The target is a glutaredoxin domain-containing protein from Phaeovulum sp.

Target sequence: MATTKIDIYTRPGCGYCVAAKRLLVQHNLPFKEYDLSIPEHADALHQRAPQARTVPQIFVGALHIGGFDNLNQKLSGRQDKPQ

Starting antibody Fv, numbered sequentially along each chain: VH: QVQLVQSGAEVKKPGSSVKVSCKASGGSITYNRISWVRQAPGQGLEWMGWILHKLGLRNYAQKFQGRVIITADESSNTAYMELNSLKSEDTAVYYCAKDLHDPSTYIRTDDDEIKIIWGQGTMVTVSS VL: DIVLTQTPLSLPVSLGDQASISCRSSQSLVDYDGEIYLHWYLQKPGQSPKLLIYKVSNRASGVPDRFSGSGSGTDFTLKISRVEAEDLGVYFCSQEDENDKVTFGAGTKLELK

Co-folded model of the target and the binder:
Amino acid sequence: MATTKIDIYTRPGCGYCVAAKRLLVQHNLPFKEYDLSIPEHADALHQRAPQARTVPQIFVGALHIGGFDNLNQKLSGRQDKPQ
Amino acid sequence: QVQLVQSGAEVKKPGSSVKVSCKASGGSITYNRISWVRQAPGQGLEWMGWILHKLGLRNYAQKFQGRVIITADESSNTAYMELNSLKSEDTAVYYCAKDLHDPSTYIRTDDDEIKIIWGQGTMVTVSS
Amino acid sequence: DIVLTQTPLSLPVSLGDQASISCRSSQSLVDYDGEIYLHWYLQKPGQSPKLLIYKVSNRASGVPDRFSGSGSGTDFTLKISRVEAEDLGVYFCSQEDENDKVTFGAGTKLELK
Repeated sequence: MATTKIDIYTRPGCGYCVAAKRLLVQHNLPFKEYDLSIPEHADALHQRAPQARTVPQIFVGALHIGGFDNLNQKLSGRQDKPQ
Repeated sequence: QVQLVQSGAEVKKPGSSVKVSCKASGGSITYNRISWVRQAPGQGLEWMGWILHKLGLRNYAQKFQGRVIITADESSNTAYMELNSLKSEDTAVYYCAKDLHDPSTYIRTDDDEIKIIWGQGTMVTVSS
Repeated sequence: DIVLTQTPLSLPVSLGDQASISCRSSQSLVDYDGEIYLHWYLQKPGQSPKLLIYKVSNRASGVPDRFSGSGSGTDFTLKISRVEAEDLGVYFCSQEDENDKVTFGAGTKLELK
């Protein structure tokens, strides 16, 4: 059975990375941080999201959520719109 | 101690729908995946889908895509699985399952223990 | 979908026997993080499944050390060093793939001769 896995890819000195981590903590969503100054982490991000050009980048399991704005949109409101 | 308590057994006619509930106590259903798994009599386990309610994320097995709707209600701490257009082949015990993590620990590691709890199961019988 | 093939489907034993159950996947189970999310469950008669072994070889809390898991890539094994009466039931392997989809093996019934 699947476990909840939230991954965030970051760089040192990234303001949006700090904001994203704060948002995850605020919503009680545990995460693992991958510092892109480590080459293995940069290689992994490139494989998982070859089009990503910014930090942070957030994943839930295999699903690429995107950056800070995408995470904030997911957490700031429910999407109950009709089909 | 986290527990999952499911709604009672149901008998349904072909073509109808069923909605099974899964109420958590001792922990929240909003921060973890809630999965639904069924087991036909004398058969193995079949995964139907999961929800991660806090992020509005859902994933369904291809077999059930278009027939299953998995939802959750944070205020009642209850997850739901609705299966539409029932057939006799849908006769099964339906389980919910929840992974456990301590929300006071916001850093995951590769050494984290995996903990999963299951509801008691709900028998759904579809009579022909 | 990834297929998990369990063998045998039925495993008659005497109490005190060693038991070995195989789970083979149709493709490698190594995930993006280098981990293998292959798990073993025991379902005793009339009960819900319970997690026994997670990520190939880790015993869940409260599981006796007579249970061990091993394997890599596509081939996985659950062993019970000395079968006890409370070990009887159906054993399932499960996996989560790189698309967050879950599959189960068909199960192995551990039963008395």

All structures and binding effects here are model predictions, so experiments might show something different.

Problem: Heavy Tyr31 rests against target His27 and Asn28. Does Y31F hold the target more firmly than the starting design, our first reference?

Solution: No, predicted binding is about as firm, so the reference stays. Phe31 keeps only the Asn28 contact, suggesting that the hydroxyl adds little.

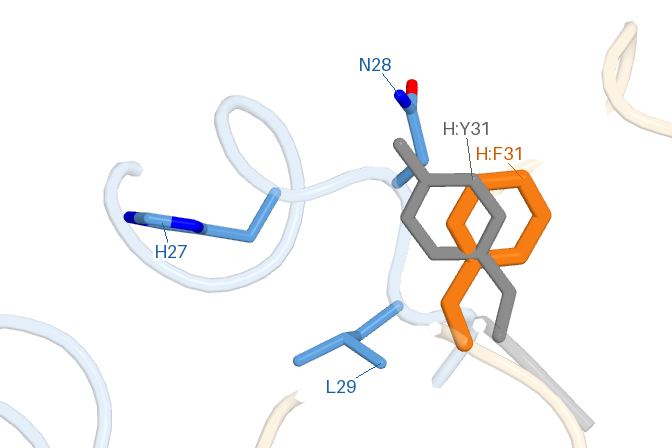
Heavy Y31F beside target His27, Asn28 and Leu29, with the old side chain gray, the new one orange and the target blue. Each close-up shows one of several predicted models, with close polar atoms joined by dashes; only those that persist from model to model count as bonds in the text.

Problem: Heavy Ile107 touches target Phe31. Is it true, as my colleague thinks, that I107W binds more poorly than the reference?

Solution: No, modelled binding is comparable, and the reference stands. Trp107 still meets Phe31, while contacts with target Asn28 disappear elsewhere. Extra bulk seems to bring no advantage.

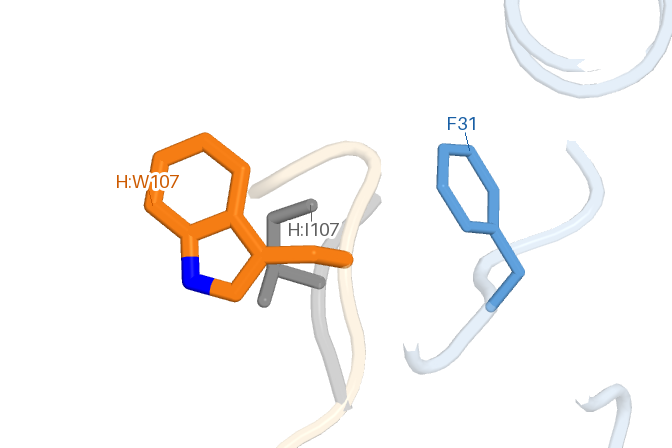
Heavy I107W beside target Phe31.

Problem: Heavy Leu52 touches target Thr4, heavy Leu55 meets Leu29 and Leu75, and heavy Ile114 meets Thr3. Are L52R, L55N and I114S tolerated together?

Solution: No, predicted affinity falls sharply. The mutant has no reliable pose, but replacing three hydrophobic side chains with polar or charged ones plausibly spoils the packing.

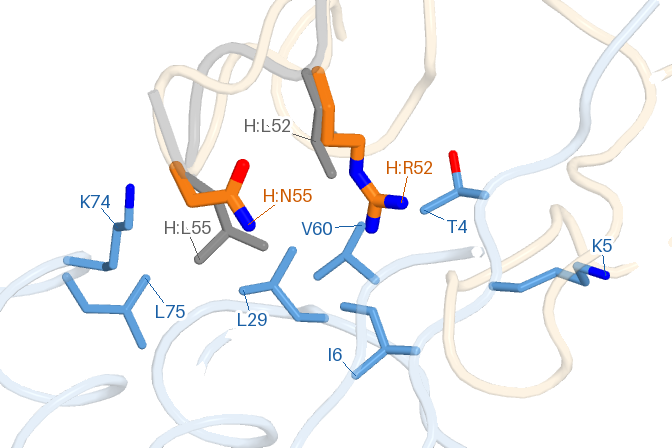
Heavy L55N and L52R, overlaid on the reference pose, near target Thr4, Leu29 and Leu75.

Problem: Heavy Leu55 covers the same target leucines, heavy Asp99 hydrogen-bonds to target Thr4, heavy Asp110 pairs with Lys32, and light Asp100 meets Gly61 and Ala62. Are heavy L55E, D99G and D110V with light D100Y harmful or helpful?

Solution: Very harmful, by prediction, and the new contacts are uncertain. Putting a charge beside leucines and removing a salt bridge could both contribute.

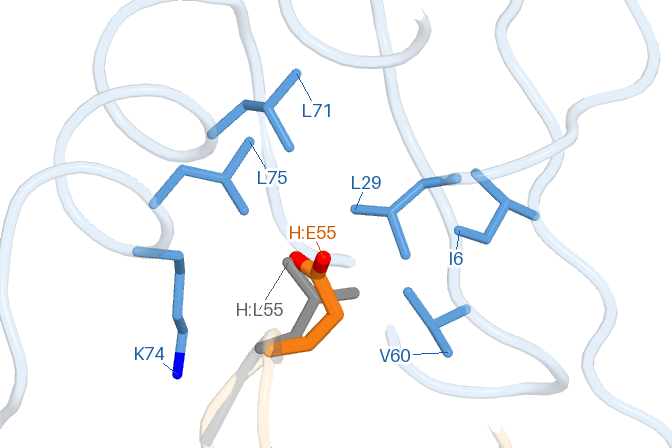
Heavy L55E, overlaid on the reference pose, near target Leu29, Leu71 and Leu75.

Problem: Heavy Asp99 touches target Thr3 and hydrogen-bonds to Thr4. Could you tell me whether D99N is likely to hurt?

Solution: No, the computed interaction stays about the same, and the reference is retained. Asn99 trades the Thr4 bonds for one to the target Ala2 backbone, so the charge appears dispensable.

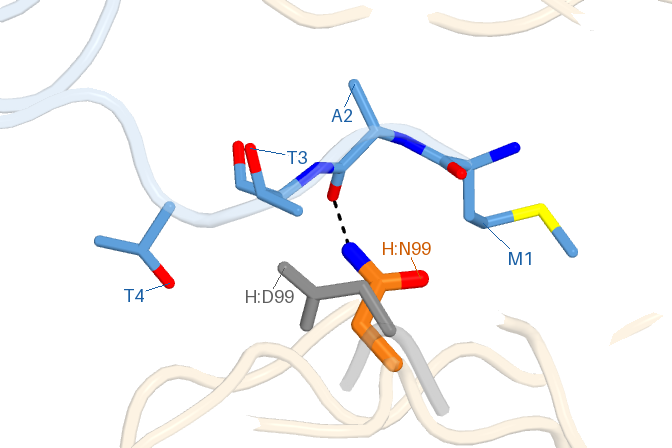
Heavy D99N beside target Ala2, Thr3 and Thr4.

Problem: Heavy Tyr31 meets target His27 and Asn28, heavy Leu55 meets Leu29 and Leu75, and heavy Pro103 grazes Asn28. Light Tyr32 contacts target Lys5, Asp7 and Arg48. Do heavy Y31R, L55T and P103S with light Y32D tighten binding?

Solution: No, predicted binding is far weaker, with no dependable pose. Lost leucine packing or a new acid near target Asp7 might be responsible.

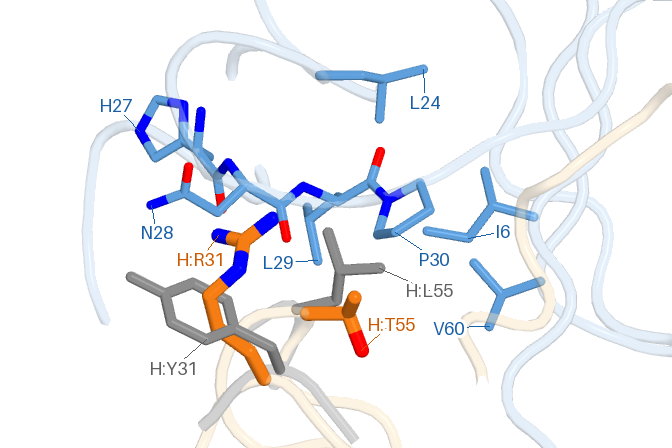
Heavy L55T and Y31R, overlaid on the reference pose, near target His27, Asn28 and Leu29.

Problem: Heavy Leu52 touches target Thr4, heavy Leu55 the target leucines and light Glu96 target Ala2, while light Val102 lacks a steady partner. Do heavy L52V and L55N with light E96D and V102Y weaken binding, as my colleague suspects?

Solution: Yes, modelled binding is much poorer, and the mutant cannot be placed reliably. Every steep loss so far replaces heavy Leu55, which implicates it without isolating it.

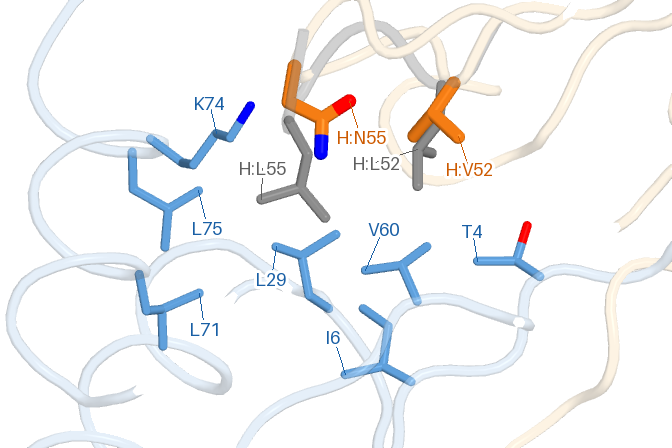
Heavy L55N and L52V, overlaid on the reference pose, near target Thr4, Leu29 and Leu75.

Problem: Heavy Ile116 lies against target Met1. Is I116Q tolerated without loss of affinity?

Solution: Yes, predicted affinity is essentially unchanged, though the substitution is not kept. Gln116 still touches Met1 and hydrogen-bonds to its backbone, perhaps offsetting the lost hydrophobicity.

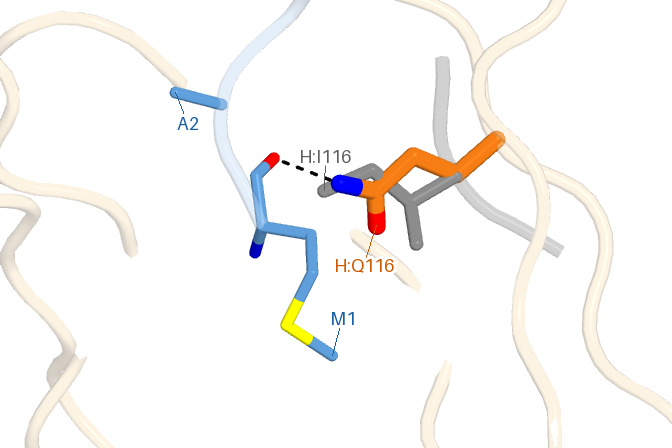
Heavy I116Q beside target Met1 and Ala2.

Problem: Light Tyr32 leans on target Lys5 and Arg48 and hydrogen-bonds to Asp7. Is Y32G harmful or helpful?

Solution: Neither, by prediction, and the reference stays. Gly32 only brushes Arg48, and light Asp33 now sits near the like-charged target Asp7. The ring seems less important than its contacts suggest.

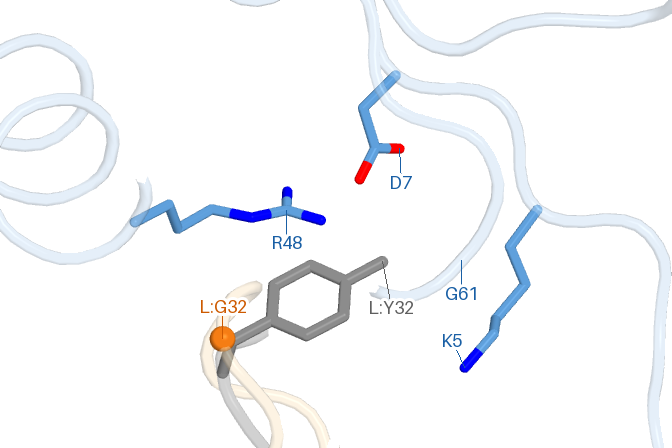
Light Y32G near target Lys5, Asp7 and Arg48.

Problem: Heavy Tyr31 and light Tyr32 have the contacts described above, and light Ser94 grazes target Met1. Would heavy Y31L with light Y32H and S94Y hurt the interaction?

Solution: No, it is expected to stay similar, and none is kept. Leu31 touches target Asn28, His32 hydrogen-bonds to target Asp7 and Arg48, and Tyr94 to the target backbone at Met1 and Ala2. These bonds may merely repay the cost of displacing water.

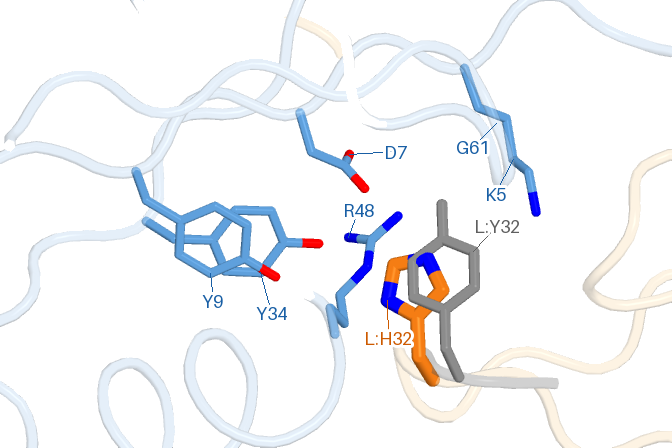
Light Y32H near target Lys5, Asp7 and Arg48.

Problem: Heavy Arg108 lies along target Lys5 and Pro30 to Lys32, bonds to the backbone and forms a salt bridge with Asp7. Is R108G tolerated alongside heavy Y31L, next to target Asn28, and heavy D99E, next to target Thr4?

Solution: No, predicted affinity drops, and no clear pose emerges. Losing the arginine's broad contacts is a plausible cause, although it is not tested alone.

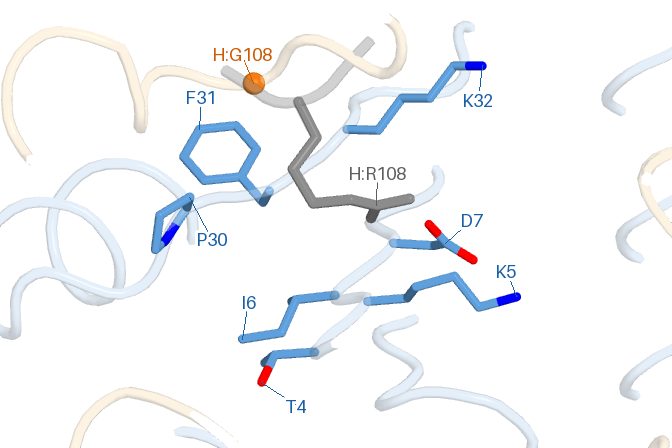
Heavy R108G, overlaid on the reference pose, near target Lys5, Asp7 and Phe31.

Problem: Heavy Tyr31 sits against target His27 and Asn28. I'm curious: does Y31N leave the target bound more firmly?

Solution: Yes, far more firmly in the prediction, and this mutant becomes the reference. Asn31 touches Asn28, and heavy Asp99 gains packing against target Thr4. A small polar residue may suit this polar edge, but the contacts do not explain so large a gain.

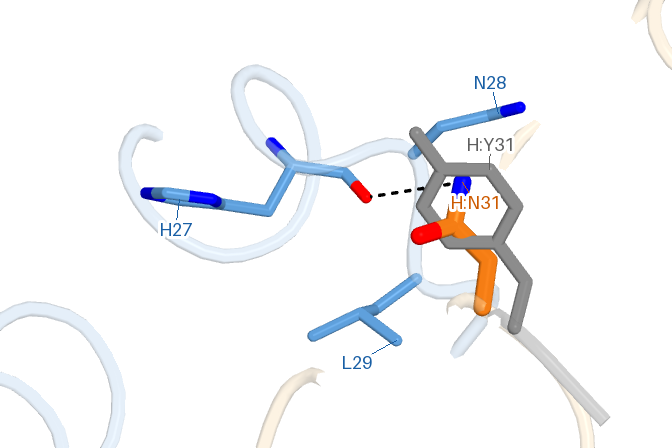
Heavy Y31N beside target His27, Asn28 and Leu29.

Problem: Heavy Asp99 holds target Thr3 and Thr4, light Tyr32 meets Asp7 and Arg48, and light Glu98 skims Ala62. My colleague expects heavy D99E with light Y32F and E98N to bind more poorly. Do you agree?

Solution: No, predicted binding is stronger, and all three join the reference. Glu99 keeps the Thr4 bonds, Phe32 keeps only Arg48, and Asn98 still skims Ala62. Heavy Asn31, Asn32 and Arg33 gain hydrogen bonds to target Asn28, Thr4 and Val60, respectively, so their loop may be better seated.

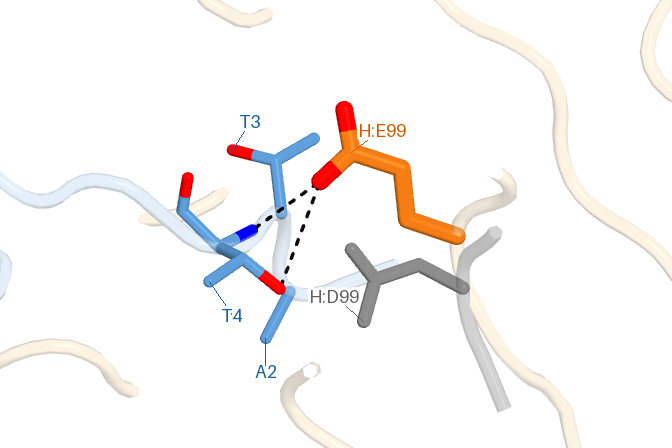
Heavy D99E beside target Ala2, Thr3 and Thr4.

Problem: Light Asp100 touches target Gly61 and Ala62, hydrogen-bonding to the latter's backbone. Is D100L tolerated?

Solution: No, computed affinity falls steeply. Leu100 meets target Lys5, Val60 and Gly61 but cannot make that bond, and heavy Arg33 loses its own bond to Val60. In this setting, packing apparently cannot replace the polar links.

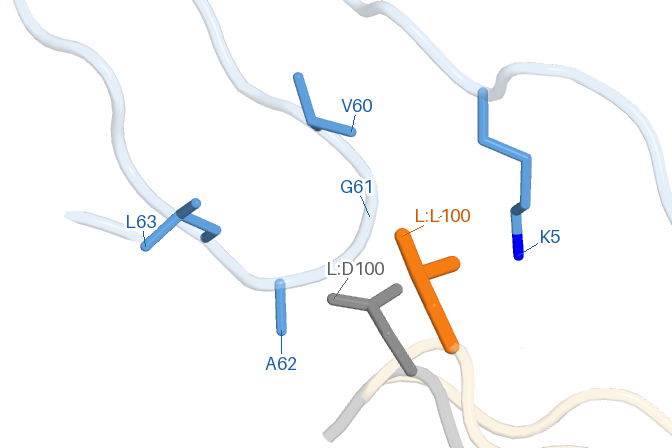
Light D100L near target Lys5, Val60, Gly61 and Ala62.

Problem: Heavy Arg33 grips target Ala2 to Thr4 and Val60. Heavy Tyr106 contacts target Val25, Pro30 and Phe31 and hydrogen-bonds to Asn28, while light Val102 touches Met1 and Ala2. Are heavy R33S and Y106F with light V102Y harmful or helpful?

Solution: Harmful, the model predicts. Ser33 hardly reaches the target and Phe106 loses the Asn28 bond, which probably outweighs a new bond from Tyr102 to the Met1 backbone.

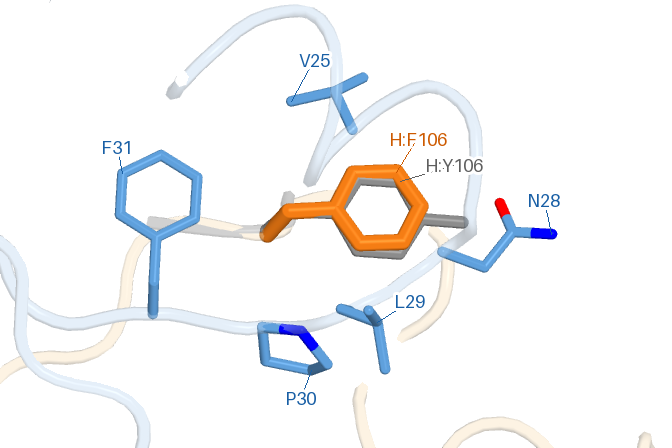
Heavy Y106F near target Val25, Asn28 and Phe31.

Problem: Heavy Asn32 bonds to target Thr4, heavy Arg33 to the Thr3 and Val60 backbone, and light Asp100 to Ala62, while heavy Ile107 touches Phe31. Might heavy N32G, R33L and I107V with light D100L hurt the interaction?

Solution: No, they are predicted to help, and this mutant becomes the reference. Gly32 makes little contact, Leu33 lines target Ala2 to Thr4, Val107 keeps Phe31, and Leu100 meets target Lys5 and Gly61. Heavy Lys54, heavy His101 and light Tyr41 gain hydrogen bonds to the target. D100L is damaging alone, so its effect seems to depend on context, perhaps on whether heavy position 33 is also nonpolar.

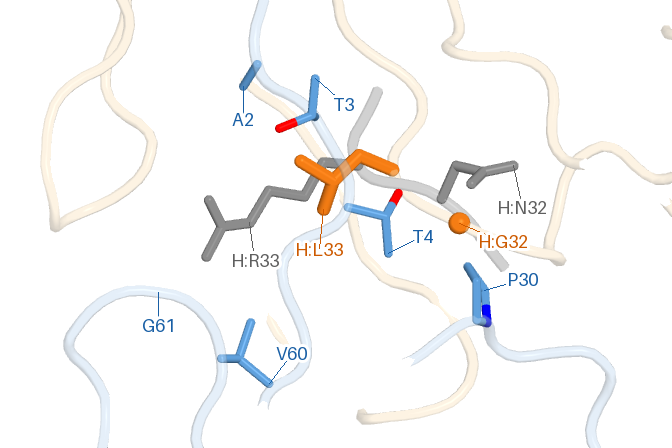
Heavy R33L and N32G near target Ala2, Thr3, Thr4 and Val60.

Problem: Heavy Leu55 meets target Leu29 and Leu75, heavy His101 meets Thr4 and Pro30, and light Tyr37 and Leu100 both touch target Lys5. Do heavy L55T and H101L with light Y37H and L100I give a firmer hold?

Solution: No, the predicted hold is weaker. Thr55 scarcely reaches the leucines, Leu101 cannot hydrogen-bond to Thr4, and both new light residues let go of Lys5. Fresh contacts between light Asp33 and target Tyr34 apparently fail to compensate.

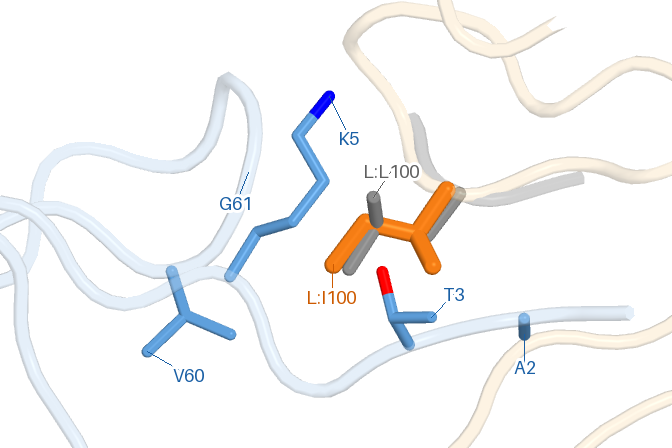
Light L100I near target Lys5, Val60 and Gly61.

The best design overall carries heavy Y31N, N32G, R33L, D99E and I107V with light Y32F, E98N and D100L, and is predicted to bind far better than the start.

Final sequence: VH: QVQLVQSGAEVKKPGSSVKVSCKASGGSITNGLISWVRQAPGQGLEWMGWILHKLGLRNYAQKFQGRVIITADESSNTAYMELNSLKSEDTAVYYCAKELHDPSTYVRTDDDEIKIIWGQGTMVTVSS VL: DIVLTQTPLSLPVSLGDQASISCRSSQSLVDFDGEIYLHWYLQKPGQSPKLLIYKVSNRASGVPDRFSGSGSGTDFTLKISRVEAEDLGVYFCSQEDNNLKVTFGAGTKLELK

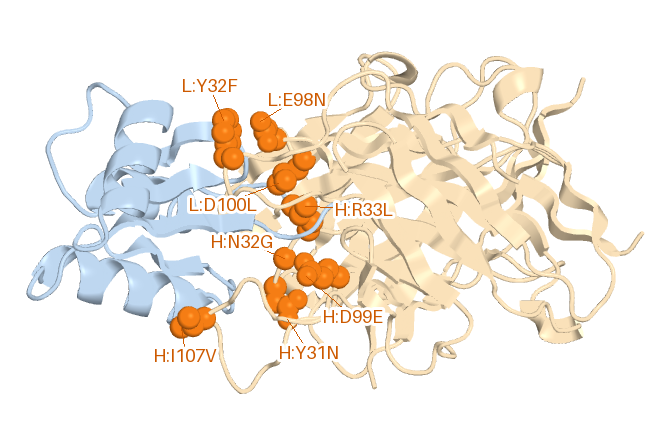
The final complex, with the target pale blue, the binder pale orange and side chains that differ from the start as orange spheres.

The predictions favor a binder that encloses the target's N-terminus. Heavy Val37, Ile116 and Trp118 surround target Met1, heavy Leu33 lines the next residues, and polar heavy Glu99 and His101 hydrogen-bond to target Thr4. Heavy Tyr106 and Arg108 pair with the backbone of target Phe31, while heavy Leu52, Leu55 and Leu57 cover the hydrophobic patch of target Leu29, Val60, Leu63 and Leu75. Acids meet the target's lysines: light Asp31 and Asp33 at Lys5, and heavy Asp110 at Lys32.

The clearest single predicted gain is asparagine at heavy 31, whereas light 32 and heavy 107 accept varied side chains. Leucine at light 100 is favored only alongside the heavy substitutions that accompany it. The predictions argue against polar or charged replacements for heavy Leu55, and against cutting heavy 33 or 108 down to a tiny residue, although these warnings come from combined substitutions. Extra hydrogen bonds alone do not guarantee better predicted binding.